# Nanobody substitutions against a Veillonellaceae putative Se/S carrier protein-like domain

The target is a putative Se/S carrier protein-like domain-containing protein from Veillonellaceae.

Target sequence, possibly one domain of the protein: MAAKEYYGVALLKNTREAMAVEDGAKKKGMAVRIIPTPSTIYASCGFSLKYELTEEETLKELLQELGLSVDGFYHAEKTGLSVSYEKV

Starting nanobody, numbered sequentially along the chain: QVQLQESGGGLVQAGGSLRLSCAASGRIFSLLLTGWYRQAPGKEREFVATILSSGRTIYADSVKGRFTISRDNAKNTVYLQMNSLKPEDTAVYYCAALDENSDFNVDTGDGADYWGQGTQVTVSS

Predicted structure:
Amino acid sequence: MAAKEYYGVALLKNTREAMAVEDGAKKKGMAVRIIPTPSTIYASCGFSLKYELTEEETLKELLQELGLSVDGFYHAEKTGLSVSYEKV
Amino acid sequence: QVQLQESGGGLVQAGGSLRLSCAASGRIFSLLLTGWYRQAPGKEREFVATILSSGRTIYADSVKGRFTISRDNAKNTVYLQMNSLKPEDTAVYYCAALDENSDFNVDTGDGADYWGQGTQVTVSS
Repeated sequence: MAAKEYYGVALLKNTREAMAVEDGAKKKGMAVRIIPTPSTIYASCGFSLKYELTEEETLKELLQELGLSVDGFYHAEKTGLSVSYEKV
Repeated sequence: QVQLQESGGGLVQAGGSLRLSCAASGRIFSLLLTGWYRQAPGKEREFVATILSSGRTIYADSVKGRFTISRDNAKNTVYLQMNSLKPEDTAVYYCAALDENSDFNVDTGDGADYWGQGTQVTVSS
């Protein structure tokens, strides 16, 4: 019935870092967006990055270029109103 | 330091519109974000909308398509245009801003550096 959607969520240490990565991703033409951190994920920052799974390696390269680390990567599977997250 | 002052609240019929203003005593565009939260009686304060220093806007699902946040850097003011108002939008609306990297709960605004005093919005059916 409902289509499945798959995407990534990357946890940054704070809002300033999340904004820096979103800006860098925009310059590279990536579909990275800041979102409120899903309530089922524990994070030190209330904002996280949503990204396309096909761009995950490019995102990791960008993080390395910026000298930033993530507190975690999660893969999301959304089916209708339900979303499940798996830490990877 | 920054001081925030909300205005524009009031009583409006369902389906109507209001524009809230949040005037800052400092340069609002230098803040990481400025946003709106609301609290109805007996409920936890909840996220409405925010505008980041980059100009990116983020909205709660319950207000998407009806509310628009904007910023006028020359006036050091952030606006919340509220259209198609519903009785469920009745709440005290607070302006909040984040200046430094700190723990920040986007859902409630806990950890924000600055808060206004709030402005009442009442939507009658």

All structures and outcomes here come from a structure prediction model, and none has been tested experimentally.

## Trial 1

The binder receives L32→Q in CDR1, with S53→D and I58→F in CDR2. L32 rests against the target's R16 and M19, S53 grazes M19, and I58 sits against I34, P36 and F47.

The combination is expected to hurt, so the starting design remains the baseline. The variant cannot be placed reliably on the target. Polar groups beside M19 or a bulky ring at 58 may disturb a largely nonpolar contact.

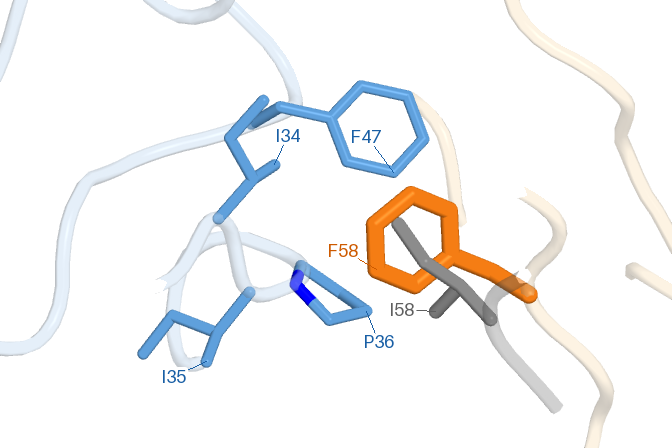
I58→F, with the old side chain in gray, the new one in orange, and target I34, I35, P36 and F47 in blue. Only one of the repeated predictions is pictured each time, with dashes for its possible hydrogen bonds; the text goes by what most predictions agree on, which may be fewer bonds.

## Trial 2

S53→M, S54→V and R56→Y all fall in CDR2. Both serines lightly touch the target's M19. R56 forms a salt bridge with target E22, hydrogen-bonds to the I34 backbone, and lies against the like-charged R33.

This is a poorer predicted binder, and the baseline stands. Its pose is uncertain, so the contacts do not explain the loss.

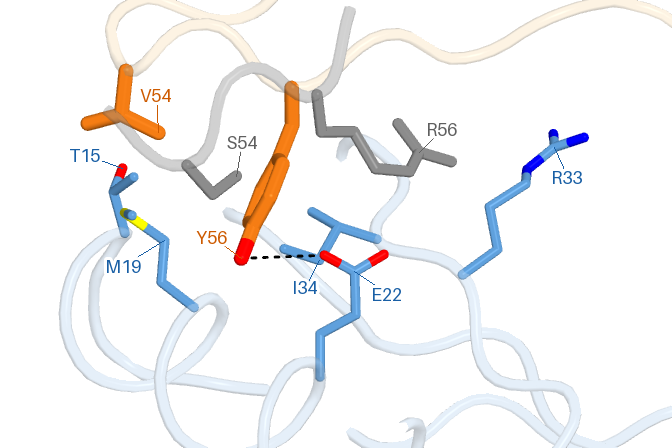
R56→Y and S54→V, with target T15, M19, E22, R33 and I34.

## Trial 3

R56→S is combined with N101→D and D103→N in CDR3. R56 contacts the target's E22, R33 and I34, N101 leans on target R16, and D103 just reaches target S44.

Together these substitutions are expected to enhance affinity greatly, and all three enter the baseline. S56 hydrogen-bonds to E22. D101 lies against target N14 and T15, hydrogen-bonding to the backbone and side chain of T15, while N103 has no stable partner. Binder L52 gains contact with target F47, and binder S54 with target M19.

Serine plausibly keeps a link to E22 while removing repulsion from R33. Aspartate may suit the start of the target helix at T15, where backbone NH groups can donate to a carboxylate. Their separate contributions are unresolved.

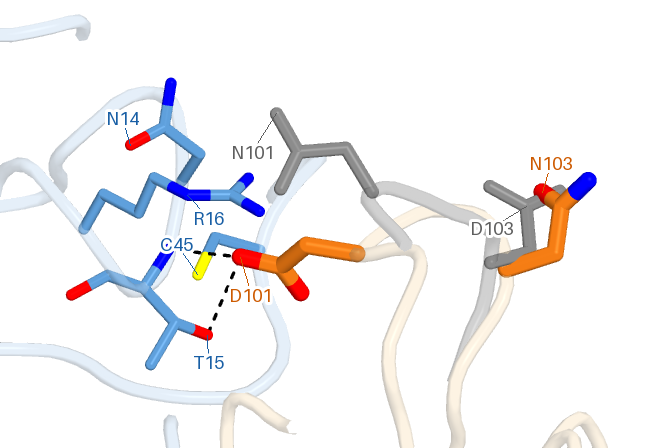
N101→D and D103→N near target N14, T15, R16 and C45, with the old binder laid onto the new pose.

## Trial 4

The substitutions are L52→F in CDR2 and D101→A. L52 nestles among the target's M19, I34 and F47, and D101 hydrogen-bonds to target T15.

The pair is predicted to be very harmful and is dropped. No dependable pose emerges. Alanine lacks the carboxylate, and phenylalanine may be too large for the leucine's space.

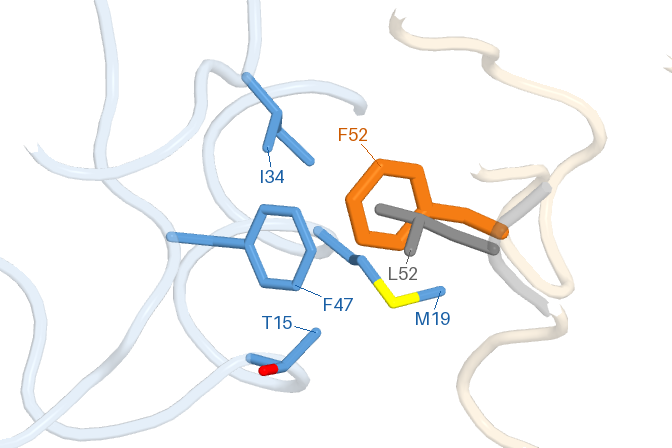
L52→F among target T15, M19, I34 and F47.

## Trial 5

This trial makes S53→H, D101→I and V106→H. On the target, S53 skims M19, D101 engages N14 and T15, and V106 in CDR3 covers P36, G46 and F47.

Affinity is expected to drop sharply, and the baseline is kept. The binder's placement is unclear. Isoleucine removes side-chain hydrogen bonding, while histidine at 106 brings polarity to a nonpolar patch, and either could matter.

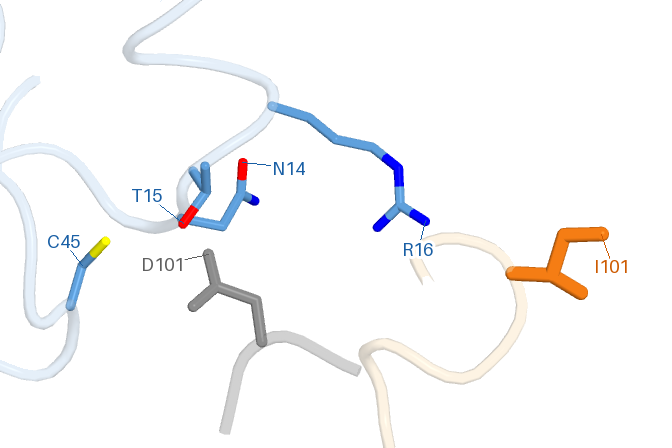
D101→I near target N14, T15, R16 and C45, with the variant laid onto the earlier design's pose.

## Trial 6

S53→F, S56→N and D101→F are tried together. S53 sits at the edge of the target's M19, while S56 and D101 hydrogen-bond to its E22 and T15, respectively.

The result is a much poorer predicted binder and is set aside. Without a trustworthy pose the cause is uncertain, though a phenyl ring at 101 cannot replace the aspartate's hydrogen bonds.

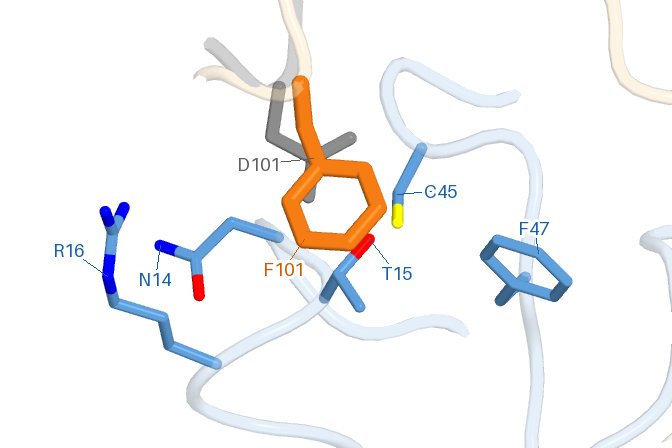
D101→F near target N14, T15, R16, C45 and F47, with the variant overlaid on the earlier design's pose.

## Trial 7

F29→S in CDR1 accompanies two reversions, S56→R and N103→D. Neither F29 nor N103 has a steady target contact, and S56 hydrogen-bonds to target E22.

The set is expected to hurt badly, leaving the baseline unchanged. The complex is poorly defined even with binder D101 present, so that aspartate does not secure the pose by itself. Returning a positive charge beside target R33 may contribute.

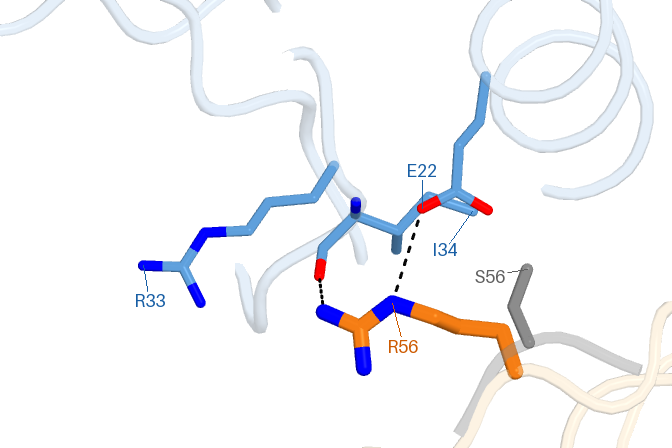
S56→R beside target E22, R33 and I34.

## Trial 8

CDR2 receives L52→I and S54→N. L52 contacts the target's M19, I34 and F47, and S54 also rests on M19.

These substitutions are expected to reduce affinity substantially and are not kept. I52 touches target T15, M19 and I34 but not F47, and binder F104 loses F47 as well. N54 keeps M19 and adds a hydrogen bond to target E22. The lost packing around F47 probably outweighs that bond.

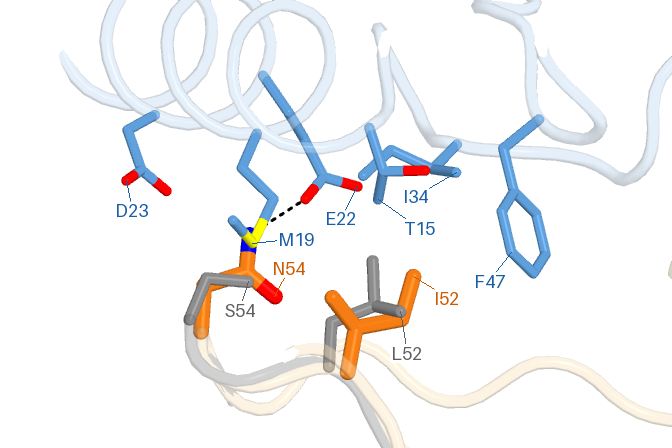
L52→I and S54→N, with target T15, M19, E22, I34 and F47.

## Trial 9

S53→V is paired with D99→W in CDR3. The old residues make only glancing contacts, S53 with the target's M19 and D99 with its R16.

The pair is predicted to be strongly harmful, so the baseline holds. There is no reliable pose to interpret. Losing a negative charge near R16 or accommodating a large indole could be costly.

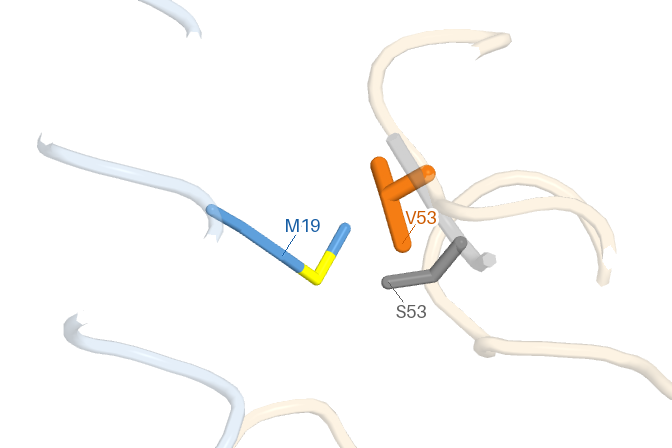
S53→V next to target M19.

## Trial 10

Here the binder takes L32→Q and D101→S. In this baseline L32 only brushes the target's R16 and M19, while D101 lies against its N14 and T15.

This variant is a far poorer predicted binder and is discarded. Its binding mode is unresolved. Serine can hydrogen-bond, but it is shorter than aspartate and neutral, which may leave T15 poorly engaged. Q32 could also contribute.

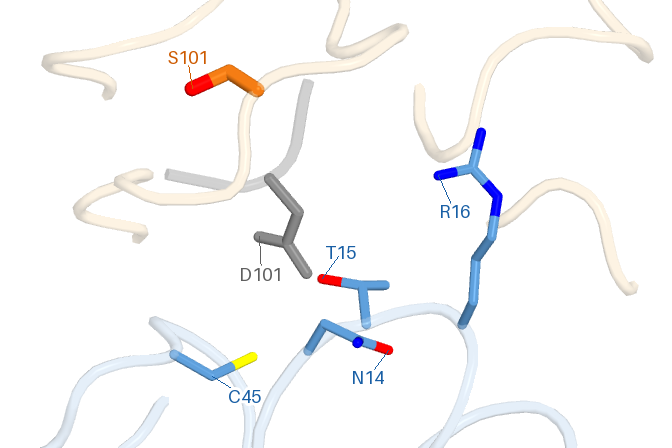
D101→S beside target N14, T15, R16 and C45.

## Trial 11

D99→S and D101→N each remove a negative charge from CDR3. D99 grazes the target's R16, and D101 hydrogen-bonds to its T15.

The change is expected to hurt considerably, and both aspartates stay in the baseline. S99 still grazes R16. N101 rests on R16 without the hydrogen bonds to T15, and binder S54 loses target M19. Since asparagine is close to aspartate in size, this suggests that the carboxylate at 101 matters, although the charge at 99 is lost too.

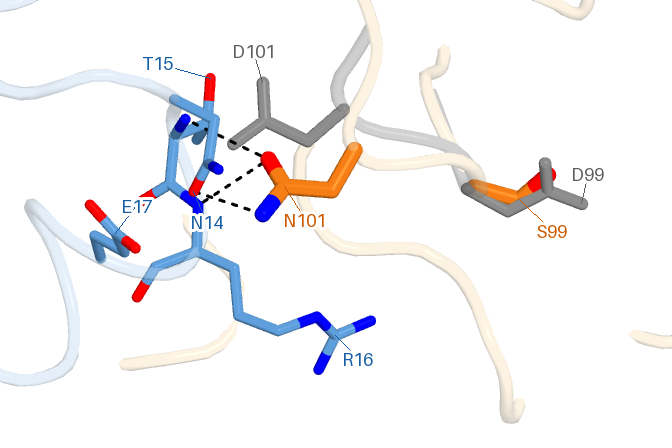
D101→N and D99→S near target N14, T15, R16 and E17, with the old binder laid onto the new pose.

## Trial 12

The substitutions are S53→V, S54→T and D101→M. Both serines meet the target's M19, S53 only faintly, and D101 contacts its N14 and T15.

A large reduction in affinity is expected, and none is carried forward. The model does not settle on a pose. Methionine is probably a poor stand-in for the carboxylate, and the branched CDR2 residues may add strain.

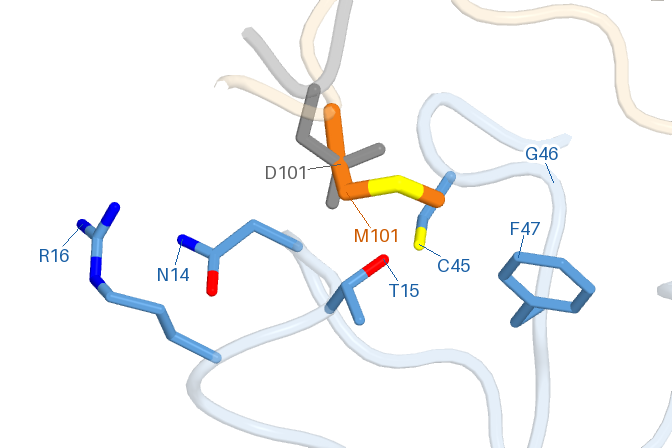
D101→M with target N14, T15, R16, C45, G46 and F47.

## Trial 13

L52→I joins D99→E and D101→H. On the target, L52 lies against M19, I34 and F47, D99 just reaches R16, and D101 hydrogen-bonds to T15.

The trio is predicted to be very harmful, and the baseline remains. Its contacts cannot be assigned with confidence. Keeping a negative charge at 99 apparently does not compensate for the other changes.

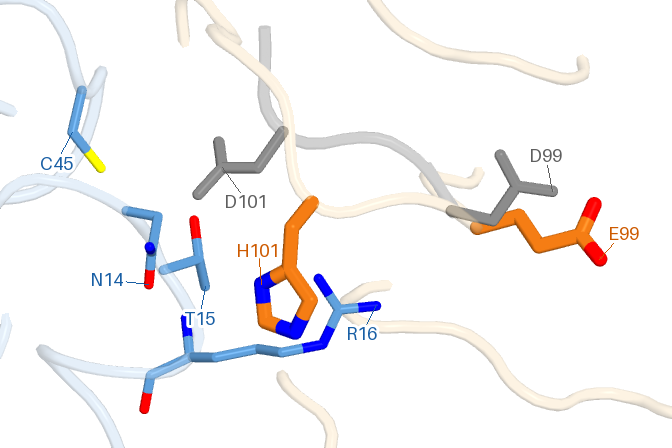
D101→H and D99→E near target N14, T15, R16 and C45, with the variant placed on the earlier design's pose.

## Trial 14

L33→F, S56→K and D99→M alter one position in each CDR. L33 contacts the target's F47, S56 hydrogen-bonds to its E22, and D99 skims its R16.

This set is expected to reduce affinity greatly and is rejected. The pose is indeterminate. Lysine at 56 might be repelled by target R33, as suspected for arginine, but its effect is not isolated.

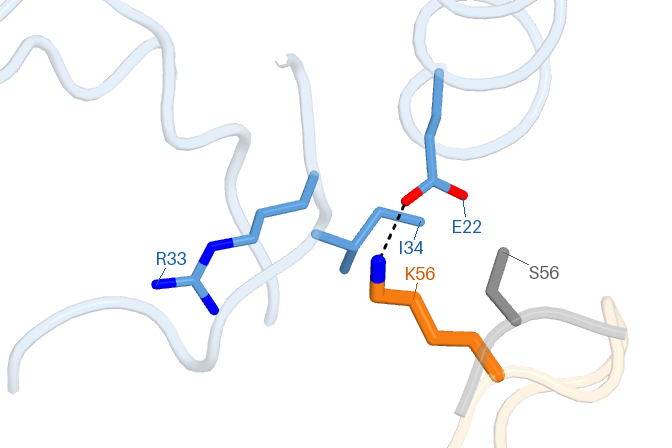
S56→K beside target E22, R33 and I34.

## Trial 15

The binder receives S30→Q in CDR1, S53→V and V106→Y. S30 has no lasting target contact, S53 grazes target M19, and V106 sits on target P36, G46 and F47.

The variant is a poorer predicted binder, so the baseline stays. Q30 remains unengaged, and V53 settles against M19. Y106 keeps the valine's partners and hydrogen-bonds to the backbone of target T37. Binder L32 and L52 gain target T15, but L52 and F104 lose F47. As in trial 8, new contacts seem not to repay lost packing there.

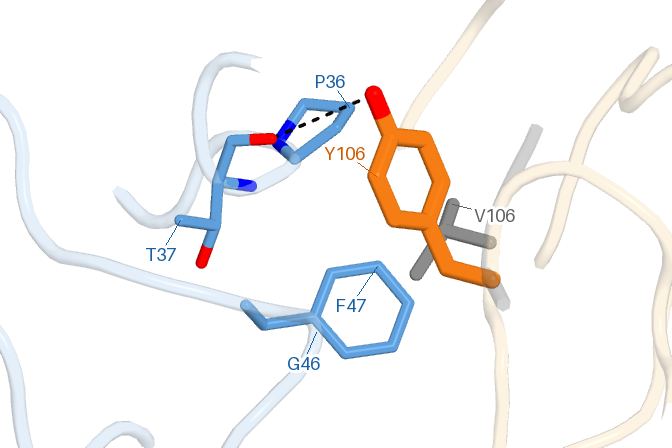
V106→Y against target P36, T37, G46 and F47.

## Trial 16

L32→D is made with S56→N. L32 lightly contacts the target's R16 and M19, and S56 hydrogen-bonds to its E22.

The two are expected to hurt severely, and neither is retained. No credible pose shows whether D32 pairs with R16. A charge near M19 may be unfavorable, or asparagine may fit position 56 less well than serine.

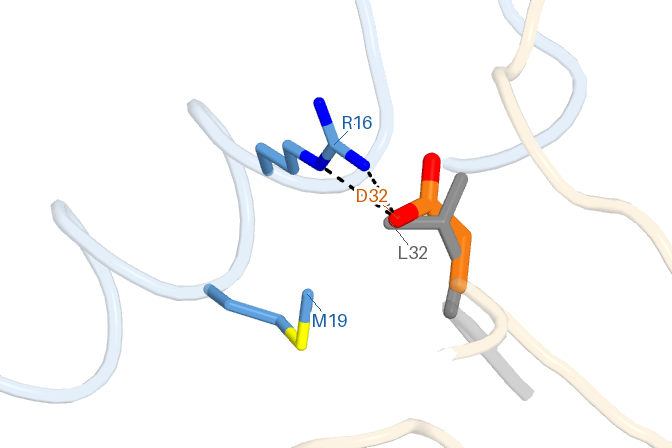
L32→D near target R16 and M19.

## Trial 17

F29→S in CDR1 is combined with A112→L in CDR3. Neither old residue makes a persistent contact with the target.

The pair is predicted to be helpful, and both substitutions join the baseline. S29 and L112 also lack steady target contacts, but binder L32 and L52 now reach target T15, and D101 adds target R16. An indirect effect on loop shape is plausible, though the contacts do not show which substitution is responsible. The presence of S29 here suggests that the reversions drive the loss in trial 7.

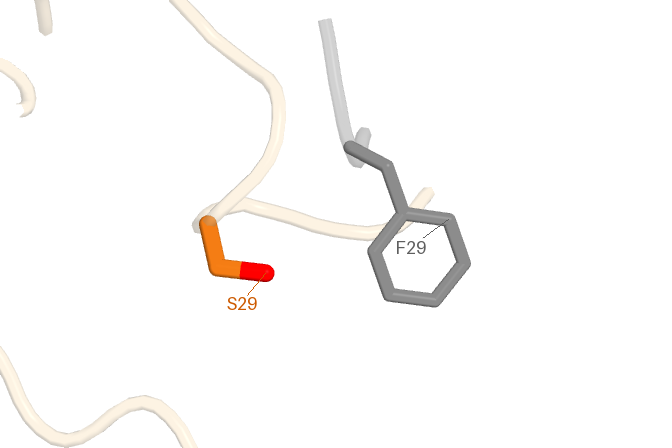
F29→S, with the old binder laid onto the new pose and no target residue close enough to be drawn.

## Trial 18

L33→Y and F104→I change residues in CDR1 and CDR3 that both lie against the target's F47.

They are expected to reduce affinity, and the baseline from trial 17 stands. Y33 keeps F47 and binder L32 gains target M19, but I104 only skims target G46 and F47. The smaller side chain probably covers F47 less well than an aromatic ring, although Y33 may share responsibility.

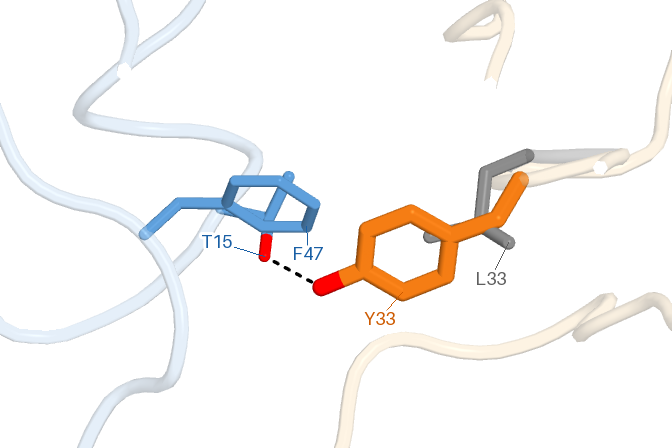
L33→Y with target T15 and F47.

## Trial 19

S53→M and S54→I put larger nonpolar side chains in CDR2. S53 makes marginal contact with the target's M19, and S54 rests against it.

The pair is predicted to be harmful and is not adopted. Both new residues lie against M19, while binder L32 and L52 lose target T15. The added bulk may tilt the binder away from the start of the helix.

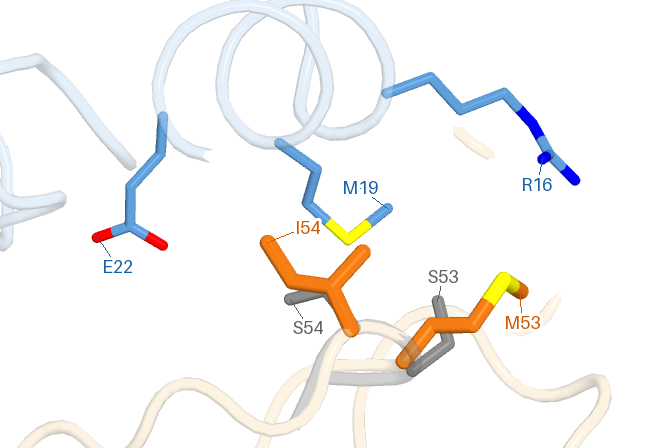
S54→I and S53→M near target R16, M19 and E22.

## Final design

The best design is the baseline from trial 17, carrying F29→S, R56→S, N101→D, D103→N and A112→L. It is a far better predicted binder than the start, and its interface is modelled with moderate confidence.

Final sequence: QVQLQESGGGLVQAGGSLRLSCAASGRISSLLLTGWYRQAPGKEREFVATILSSGSTIYADSVKGRFTISRDNAKNTVYLQMNSLKPEDTAVYYCAALDEDSNFNVDTGDGLDYWGQGTQVTVSS

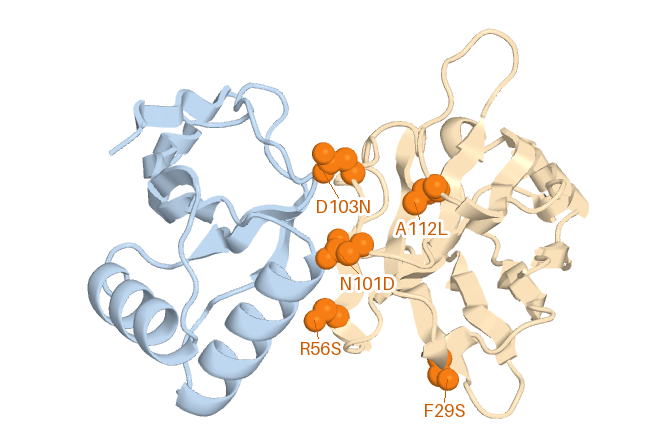
The whole final complex, with the target in pale blue, the binder in pale orange, and side chains that differ from the start as orange spheres.

## What this target wants from a binder

The predictions favor close, mostly nonpolar packing around target F47, supplied by binder L33, T50, L52, I58, F104 and V106. I58 extends this patch to target I34 and P36. Leucine at 52, an aromatic ring at 104 and a compact valine at 106 appear to suit it. Variants that loosen contact with F47 fare worse even when they gain hydrogen bonds.

They also favor aspartate at binder 101, which in the final model hydrogen-bonds to the backbone of target T15 and R16. Every variant replacing it is a much poorer predicted binder, though each carries other substitutions too. A small neutral serine at 56 reaches target E22, and asparagine at 103 hydrogen-bonds to the backbone of target S44.

The predictions argue against a positive charge at binder 56 near target R33, polar replacements for L32, and larger residues at 53 and 54 beside target M19. These preferences are all inferred from substitutions made in combination.